Side-chain swaps in an antibody Fv against a bacteriophage protein

The target is a bacteriophage protein from Burkholderia: MMDVKRSDFDGAVRKLLGAEAYESTVVLPQASIPAQCDAVARAMLLGELVSDDGEAIGIVRLIAQRLMRGVGAHGLISD

Starting Fv, numbered sequentially along each chain: VH: QVQLVQSGAEVKKPGASVKVSCKASGYTFTGYPIHWVRQAPGQGLEWMGYIYPRTGKTKYNEKFRGKATMTSDTSASTAYMELSSLRSDDTAVYYCAREKLFLGGTLYWGQGTTVTVSS VL: DIVMTQSPSTLSASVGDRVTITCKASQDIYELLAWYQQKPGKAPKLLISDADYLESGVPSRFSGSGSGTEFTLTISSLQPDDFATYFCQQAFSTRLTFGQGTKLEIK

Here is the predicted structure of the unmutated complex.
Amino acid sequence: MMDVKRSDFDGAVRKLLGAEAYESTVVLPQASIPAQCDAVARAMLLGELVSDDGEAIGIVRLIAQRLMRGVGAHGLISD
Amino acid sequence: QVQLVQSGAEVKKPGASVKVSCKASGYTFTGYPIHWVRQAPGQGLEWMGYIYPRTGKTKYNEKFRGKATMTSDTSASTAYMELSSLRSDDTAVYYCAREKLFLGGTLYWGQGTTVTVSS
Amino acid sequence: DIVMTQSPSTLSASVGDRVTITCKASQDIYELLAWYQQKPGKAPKLLISDADYLESGVPSRFSGSGSGTEFTLTISSLQPDDFATYFCQQAFSTRLTFGQGTKLEIK
């Protein structure tokens, strides 16, 4: 299982939501990796993504799948 | 239970067009994109694109841009793919598909629609 | 596009054999790979997701492994029902791509 750097995950979320929406997720200190995955998922379902970059979606998809399998978020993403 | 039921087989002459339908049931139709995948006789699977039914937004494999047109009718829970200017090498089985899990990448498949283009 | 390359293209084996099919991705797709079985005239059937997760109802003789760029599907003891074509699919990018397929012929 290959690690994903936190900066790569953050970059993907920012690309998909846009800078303003992304920054609102960062300003909320209790925002977590699951909450950011949920924000992308919701935007995708509602057709509100600002980018359709398939690989940025892939990074978010990867982390969401790892979370669903029960691997802890702290062990999934490196700093 | 998620189901995707496609329209029946079509036989067309070169130069014609065909519109394949894909009726969805067992889930909220506007909640997931619908993918289209083709399989020519004896060949592998080839992704054609997807449509988001809620917004009508599409993404095409560039190979099929101008050949395939994807639309949907949310009131009928039905996605459509139209192929224009048919040629014999458009003969294939065409599948509609929906992702099994949100963000999962794996697919629920329709039964397929055989389109045969012959003179 | 992420190119998926399967080997071999055709595999002949006897009932009871252990068979292995290989899929290589042109870039890192982590563990996001699916395996499908397709019998003539039918839509593909999902066997394995996330490289190694066996789907419900799939016999335990099927297993998957790999991450990054190289993946394998293994059938530990081949049965007559396993005659089919097998495809890998990367599930990383929303621009879906499939391996060219491996036809498994019994005998």

All structures and binding effects here are computed predictions rather than measurements.

Round 1 tries L:F92L in CDR-L3 (L: and H: mark the binder's light and heavy chains; target residues have no prefix). The phenylalanine rests against E55, G58 and I59 on a target helix. The predicted binding call is a large loss, so the starting Fv remains the working design. The variant cannot be placed reliably on the target. Leucine may cover this patch less well than the ring, at least with its current neighbours.

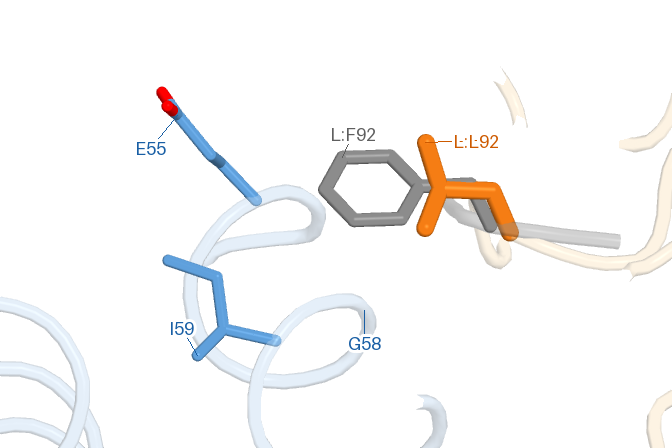
L:F92L beside E55, G58 and I59, with the old side chain gray, the new one orange and target residues blue. Here and below, any dashes link polar atoms that lie close in one sampled model; the text follows the consensus of the predictions, so the two can differ.

Round 2 tries H:G105S in CDR-H3, where the glycine grazes R61. When the swap enters the working design, predicted binding declines, and it is dropped. No dependable bound structure emerges. The loop may need glycine's small size or backbone freedom.

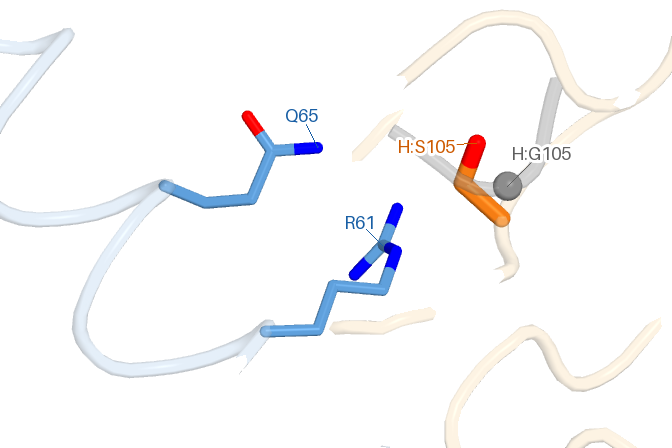
H:G105S with target R61 and Q65.

Round 3 tries H:R54I in CDR-H2, where the arginine just reaches L45 and L46. Against the working design, binding is predicted to be about unchanged, and arginine stays. Isoleucine settles against L45, but the hydrogen bonds from H:K59 to the D52 backbone and from L:Q27 to E55 disappear, as does the contact of L:T94 with G54. The gain and losses may cancel.

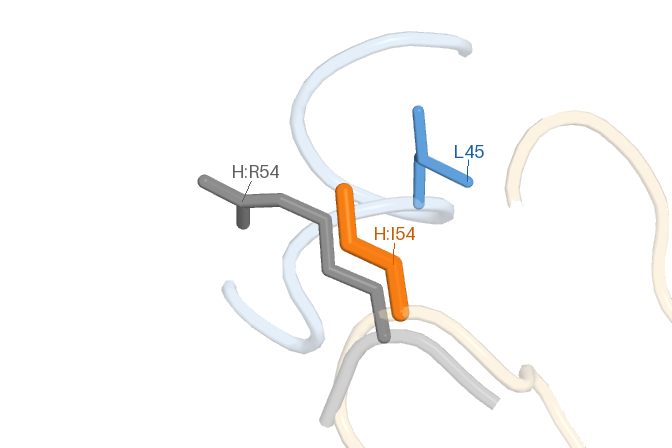
H:R54I near L45, with the old binder laid onto the new pose.

Round 4 pairs L:F92L with L:S93D. The phenylalanine covers E55, G58 and I59, while the serine brushes G54, E55 and R61. Here is the call: predicted binding is up, and both swaps join the working design. Leucine keeps the ring's partners, and aspartate lies against G54 and E55. Elsewhere H:K57 gains packing on G47, while H:F102 leaves A41 and L45, and H:L103 leaves A41. Since L:F92L alone loses heavily, the aspartate accounts for the rescue. It may steady the loop enough to outweigh the like charge of nearby E55.

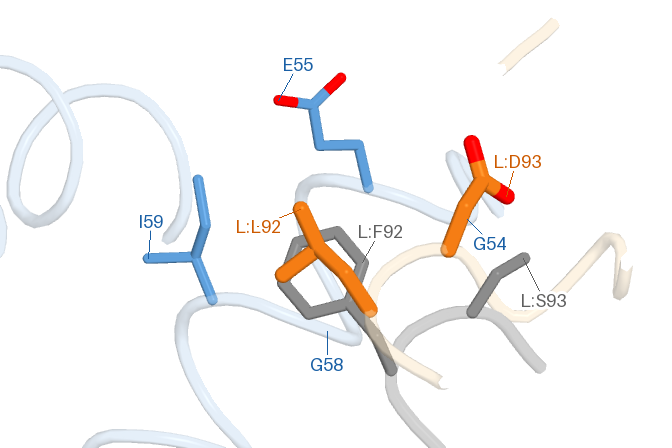
L:F92L and L:S93D with G54, E55, G58 and I59.

Round 5 combines H:L103V, L:E31R and L:L92I. H:L103 contacts M44 and R61, with a backbone hydrogen bond to the latter; L:E31 forms a salt bridge with R66; L:L92 covers E55, G58 and I59. The computed call is a large loss, and none is kept. The bound arrangement is uncertain. Arginine facing R66 suggests charge repulsion, but either beta-branched replacement could also fit poorly.

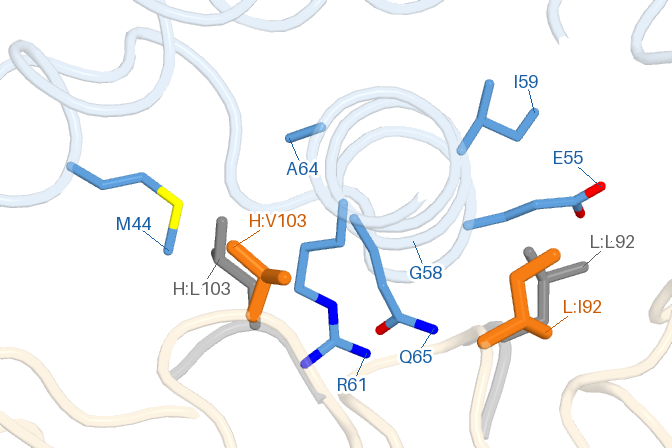
H:L103V and L:L92I laid onto the earlier design's pose, with target residues including M44, E55, I59 and R61.

Round 6 tries L:Y30W in CDR-L1, where the tyrosine lies across M2, V4 and L62. With tryptophan introduced, modelled binding declines sharply, so tyrosine stays. The new contacts cannot be assigned with confidence. The larger ring may not fit between the target's N-terminal loop and the helix.

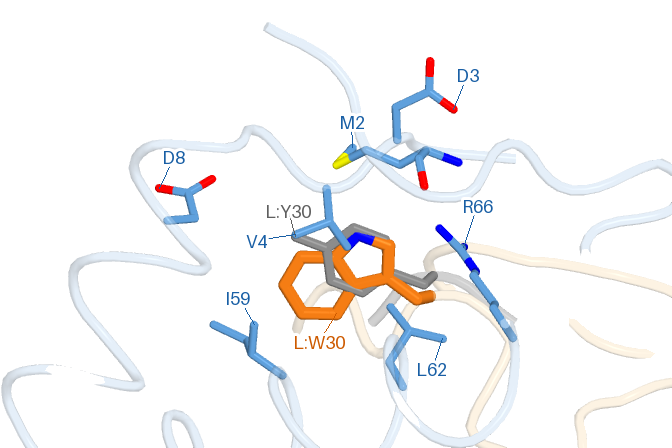
L:Y30W among target residues including M2, V4, I59 and L62.

Round 7 tries L:D93Q, replacing the aspartate against G54 and E55. The swap is predicted to leave a far poorer binder than the working design and is discarded. No trustworthy pose results. Removing a like charge might seem helpful, but the short carboxylate may shape CDR-L3 in a way glutamine cannot.

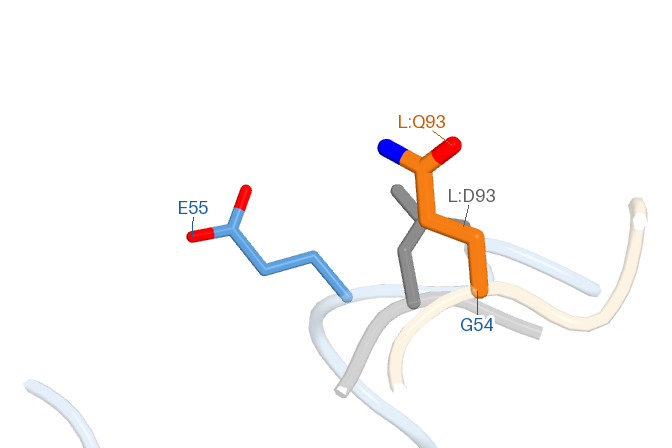
L:D93Q beside G54 and E55.

Round 8 combines H:P33H, H:Y52F and H:G104P, one in each heavy-chain CDR. H:P33 has no lasting target contact, H:Y52 skims M44 and L45, and H:G104 skims R61 and Q65. The call: computed binding is up, and all three are carried forward. Phenylalanine now presses on L45 and the new proline on R61, while histidine only grazes R61 and H:L103 loses M44. Better hydrophobic packing and a stiffer CDR-H3 are plausible reasons, though no single swap can be credited.

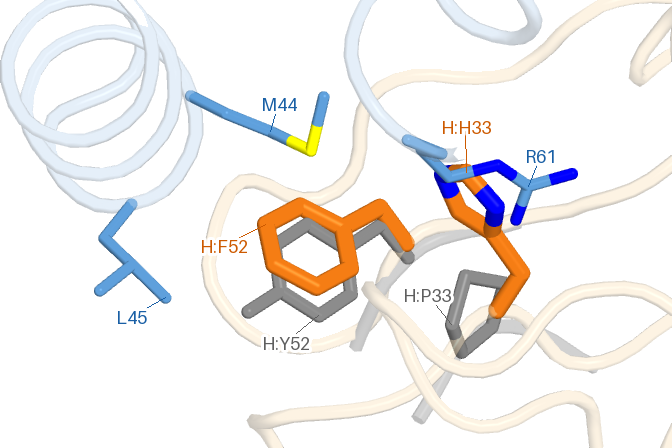
H:Y52F and H:P33H with M44, L45 and R61.

Round 9 combines L:D28M, L:E31W and L:D93N. L:D28 touches M2, L:E31 pairs with R66, and L:D93 meets G54 and E55. The predicted call is a heavy loss, and the set is dropped. The variant has no reliable placement. Three acidic side chains vanish together, including the partner of R66, and any of them could matter.

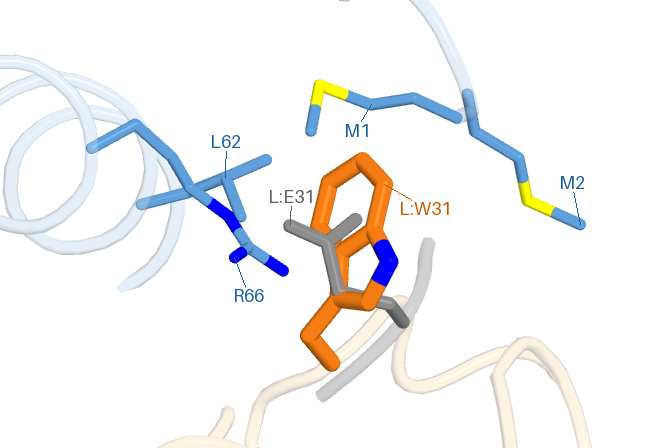
L:E31W with M1, M2, L62 and R66.

Round 10 tries H:K100D in CDR-H3, where the lysine makes marginal contact with R61. When it is introduced, predicted binding improves, and the working design takes it on. The aspartate has no persistent target contact, so contacts do not explain the gain. Reversing a positive charge near an arginine-rich helix may help through longer-range electrostatics.

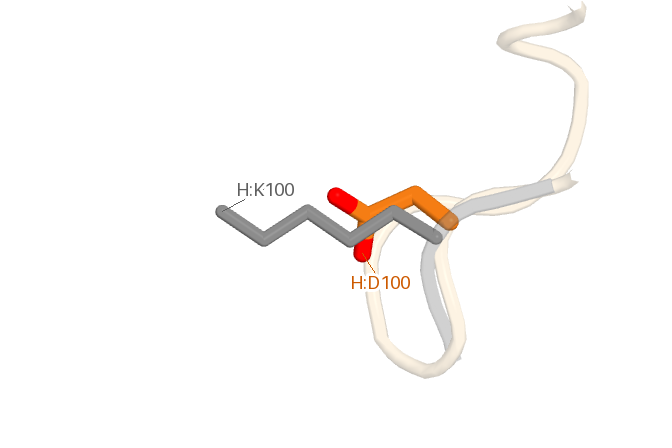
H:K100D, with no target residue close enough to draw.

Round 11 tries H:T106E at a CDR-H3 position with no stable target contact. Binding is predicted to stay about level with the working design, and threonine remains. Glutamate also finds no partner, although H:L101 picks up M44. Extra negative charge apparently does not help everywhere in this loop.

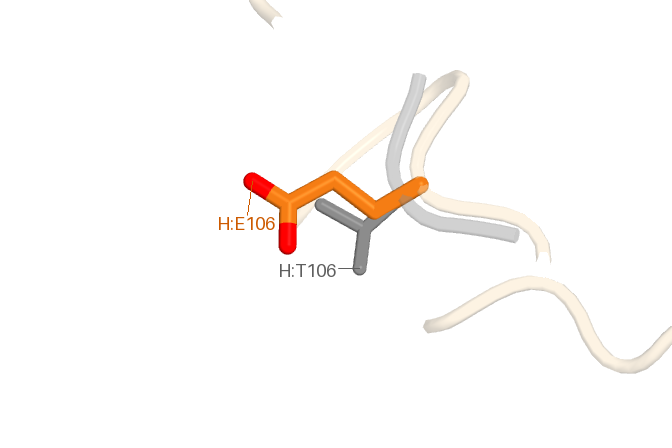
H:T106E, with no target residue in drawing range.

Round 12 combines H:T55P, H:L101Y and H:F102Y. The threonine sits on G47, the leucine brushes R61, and the phenylalanine brushes Q65 and M68. Here the call is that modelled binding is roughly flat, and none is adopted. Proline meets L46 and G47. H:Y101 contacts A41, M44 and R61, H:Y102 contacts A64 and M68, and their backbones hydrogen-bond to R61 and Q65 respectively. H:H33 also reaches M44. However, H:R54 loses its packing and hydrogen bond with L45, which may offset the additions.

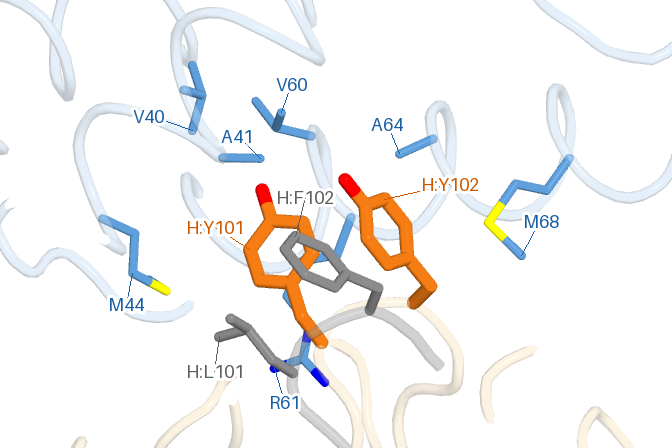
H:L101Y and H:F102Y with target residues including A41, M44, R61, A64 and M68.

Round 13 tries L:L32A in CDR-L1, shortening a leucine that leans on L62. The computed binding call is a loss, so leucine stays. Alanine hardly reaches L62, and although L:E31 now contacts that residue, it probably cannot replace the hydrophobic fit of two leucines.

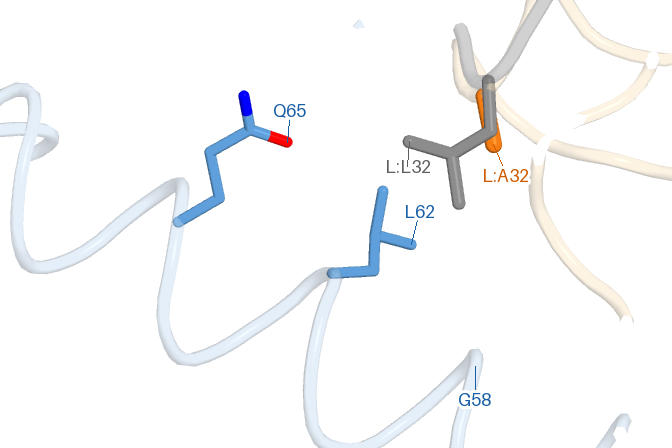
L:L32A with G58, L62 and Q65.

Round 14 tries H:F29L in CDR-H1, where the phenylalanine does not engage the target. With the swap in place, predicted binding holds about steady, and it is not kept. Leucine likewise makes no lasting contact, while H:L101 gains M44. The position seems to contribute little directly.

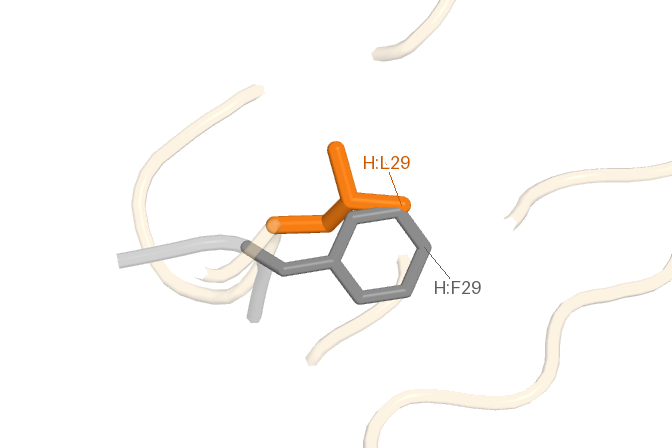
H:F29L, with no target residue near enough to show.

Round 15 tries L:E31W alone, replacing the salt-bridge partner of R66. Against the working design, it is predicted to give a much poorer binder, and glutamate stays. No convincing complex emerges. This swap is damaging without its round 9 companions, probably because the charge pair is lost, though added bulk may contribute.

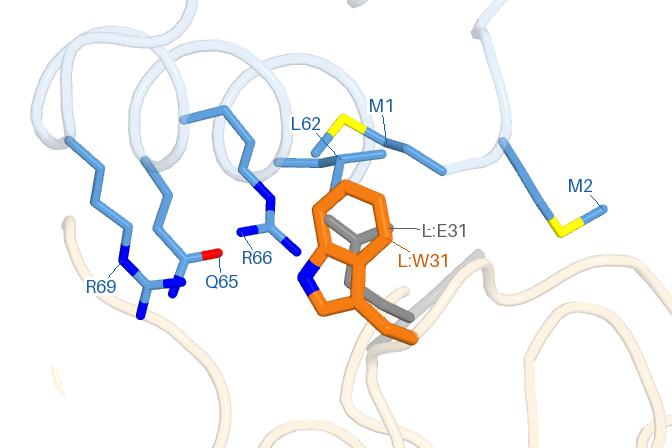
L:E31W with target residues including L62, Q65, R66 and R69.

Round 16 pairs H:T106D with L:D93S. The threonine has no regular target partner, and L:D93 lies against G54 and E55. The call: predicted binding is down, and neither is retained. H:D106 finds no partner either, while serine only skims G54 and E55. Rounds 1, 7 and 11 point to the loss of L:D93 as the likelier cause, though this pair does not separate the effects.

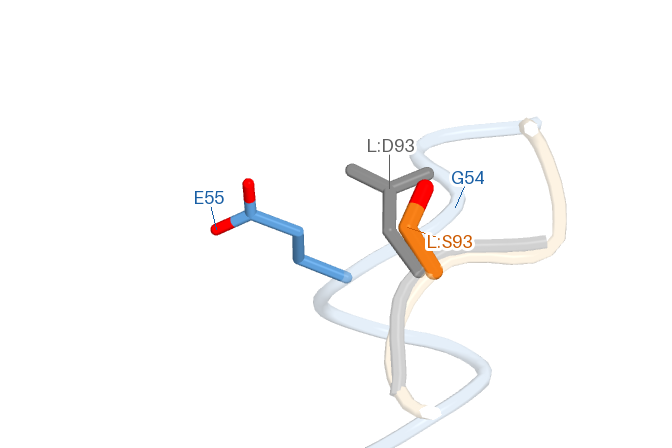
L:D93S beside G54 and E55.

Round 17 tries H:L101W, where the leucine lightly touches R61. The predicted call is essentially no change, and leucine stays. Tryptophan spreads over V40, A41, M44, I57 and R61. Its backbone and that of H:D100 hydrogen-bond to R61, and H:H33 gains M44. These contacts do not explain the flat result; as in round 12, accommodating a large ring may cost what it gains.

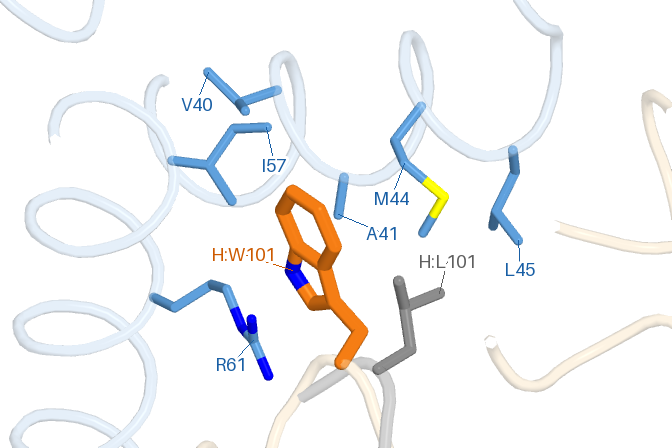
H:L101W with V40, A41, M44, L45, I57 and R61.

The best design overall is the working design from round 10, predicted to bind far better than the start, with a confidently modelled interface. It carries H:P33H, H:Y52F, H:K100D, H:G104P, L:F92L and L:S93D: VH: QVQLVQSGAEVKKPGASVKVSCKASGYTFTGYHIHWVRQAPGQGLEWMGYIFPRTGKTKYNEKFRGKATMTSDTSASTAYMELSSLRSDDTAVYYCAREDLFLPGTLYWGQGTTVTVSS VL: DIVMTQSPSTLSASVGDRVTITCKASQDIYELLAWYQQKPGKAPKLLISDADYLESGVPSRFSGSGSGTEFTLTISSLQPDDFATYFCQQALDTRLTFGQGTKLEIK

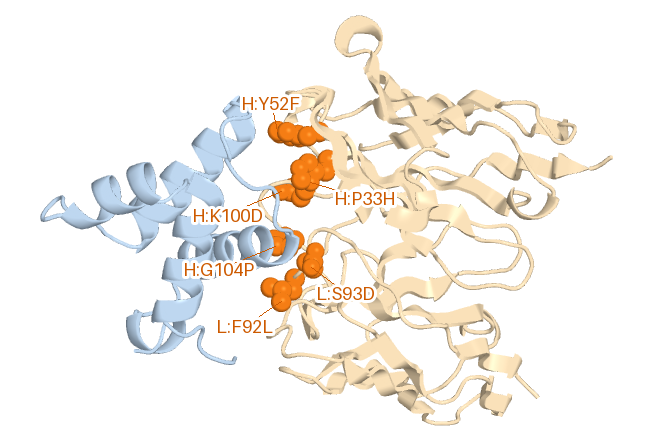
The whole final complex, with the target pale blue, the binder pale orange and side chains that differ from the start as orange spheres.

The predictions favor a binder that meets the target's helical arginines with acids: H:E99 at R61, L:E31 at R66 and L:D50 at R69, though only L:E31 is probed by swaps. Beside these they favor well-sized packing residues, with L:Y30 across M2, V4 and L62, and L:L32 on L62. Along G54 to I59, L:L92 fares well only alongside L:D93, despite the neighbouring E55, while L:T94 adds packing and a backbone hydrogen bond to G54.

On the heavy chain, CDR-H2 holds L45 and G47 and supplies H:K59 to pair with D52. The predictions favor H:F52 on L45, H:P104 on R61 and H:H33 as a set, along with aspartate over lysine at H:100 and glycine over serine at H:105. They argue against tryptophan at L:30 or L:31, trimming L:L32 to alanine, and giving up L:D93. Larger aromatics at H:101 add contact without a predicted gain, so charge placement and fit appear to matter more here than covering more of the target.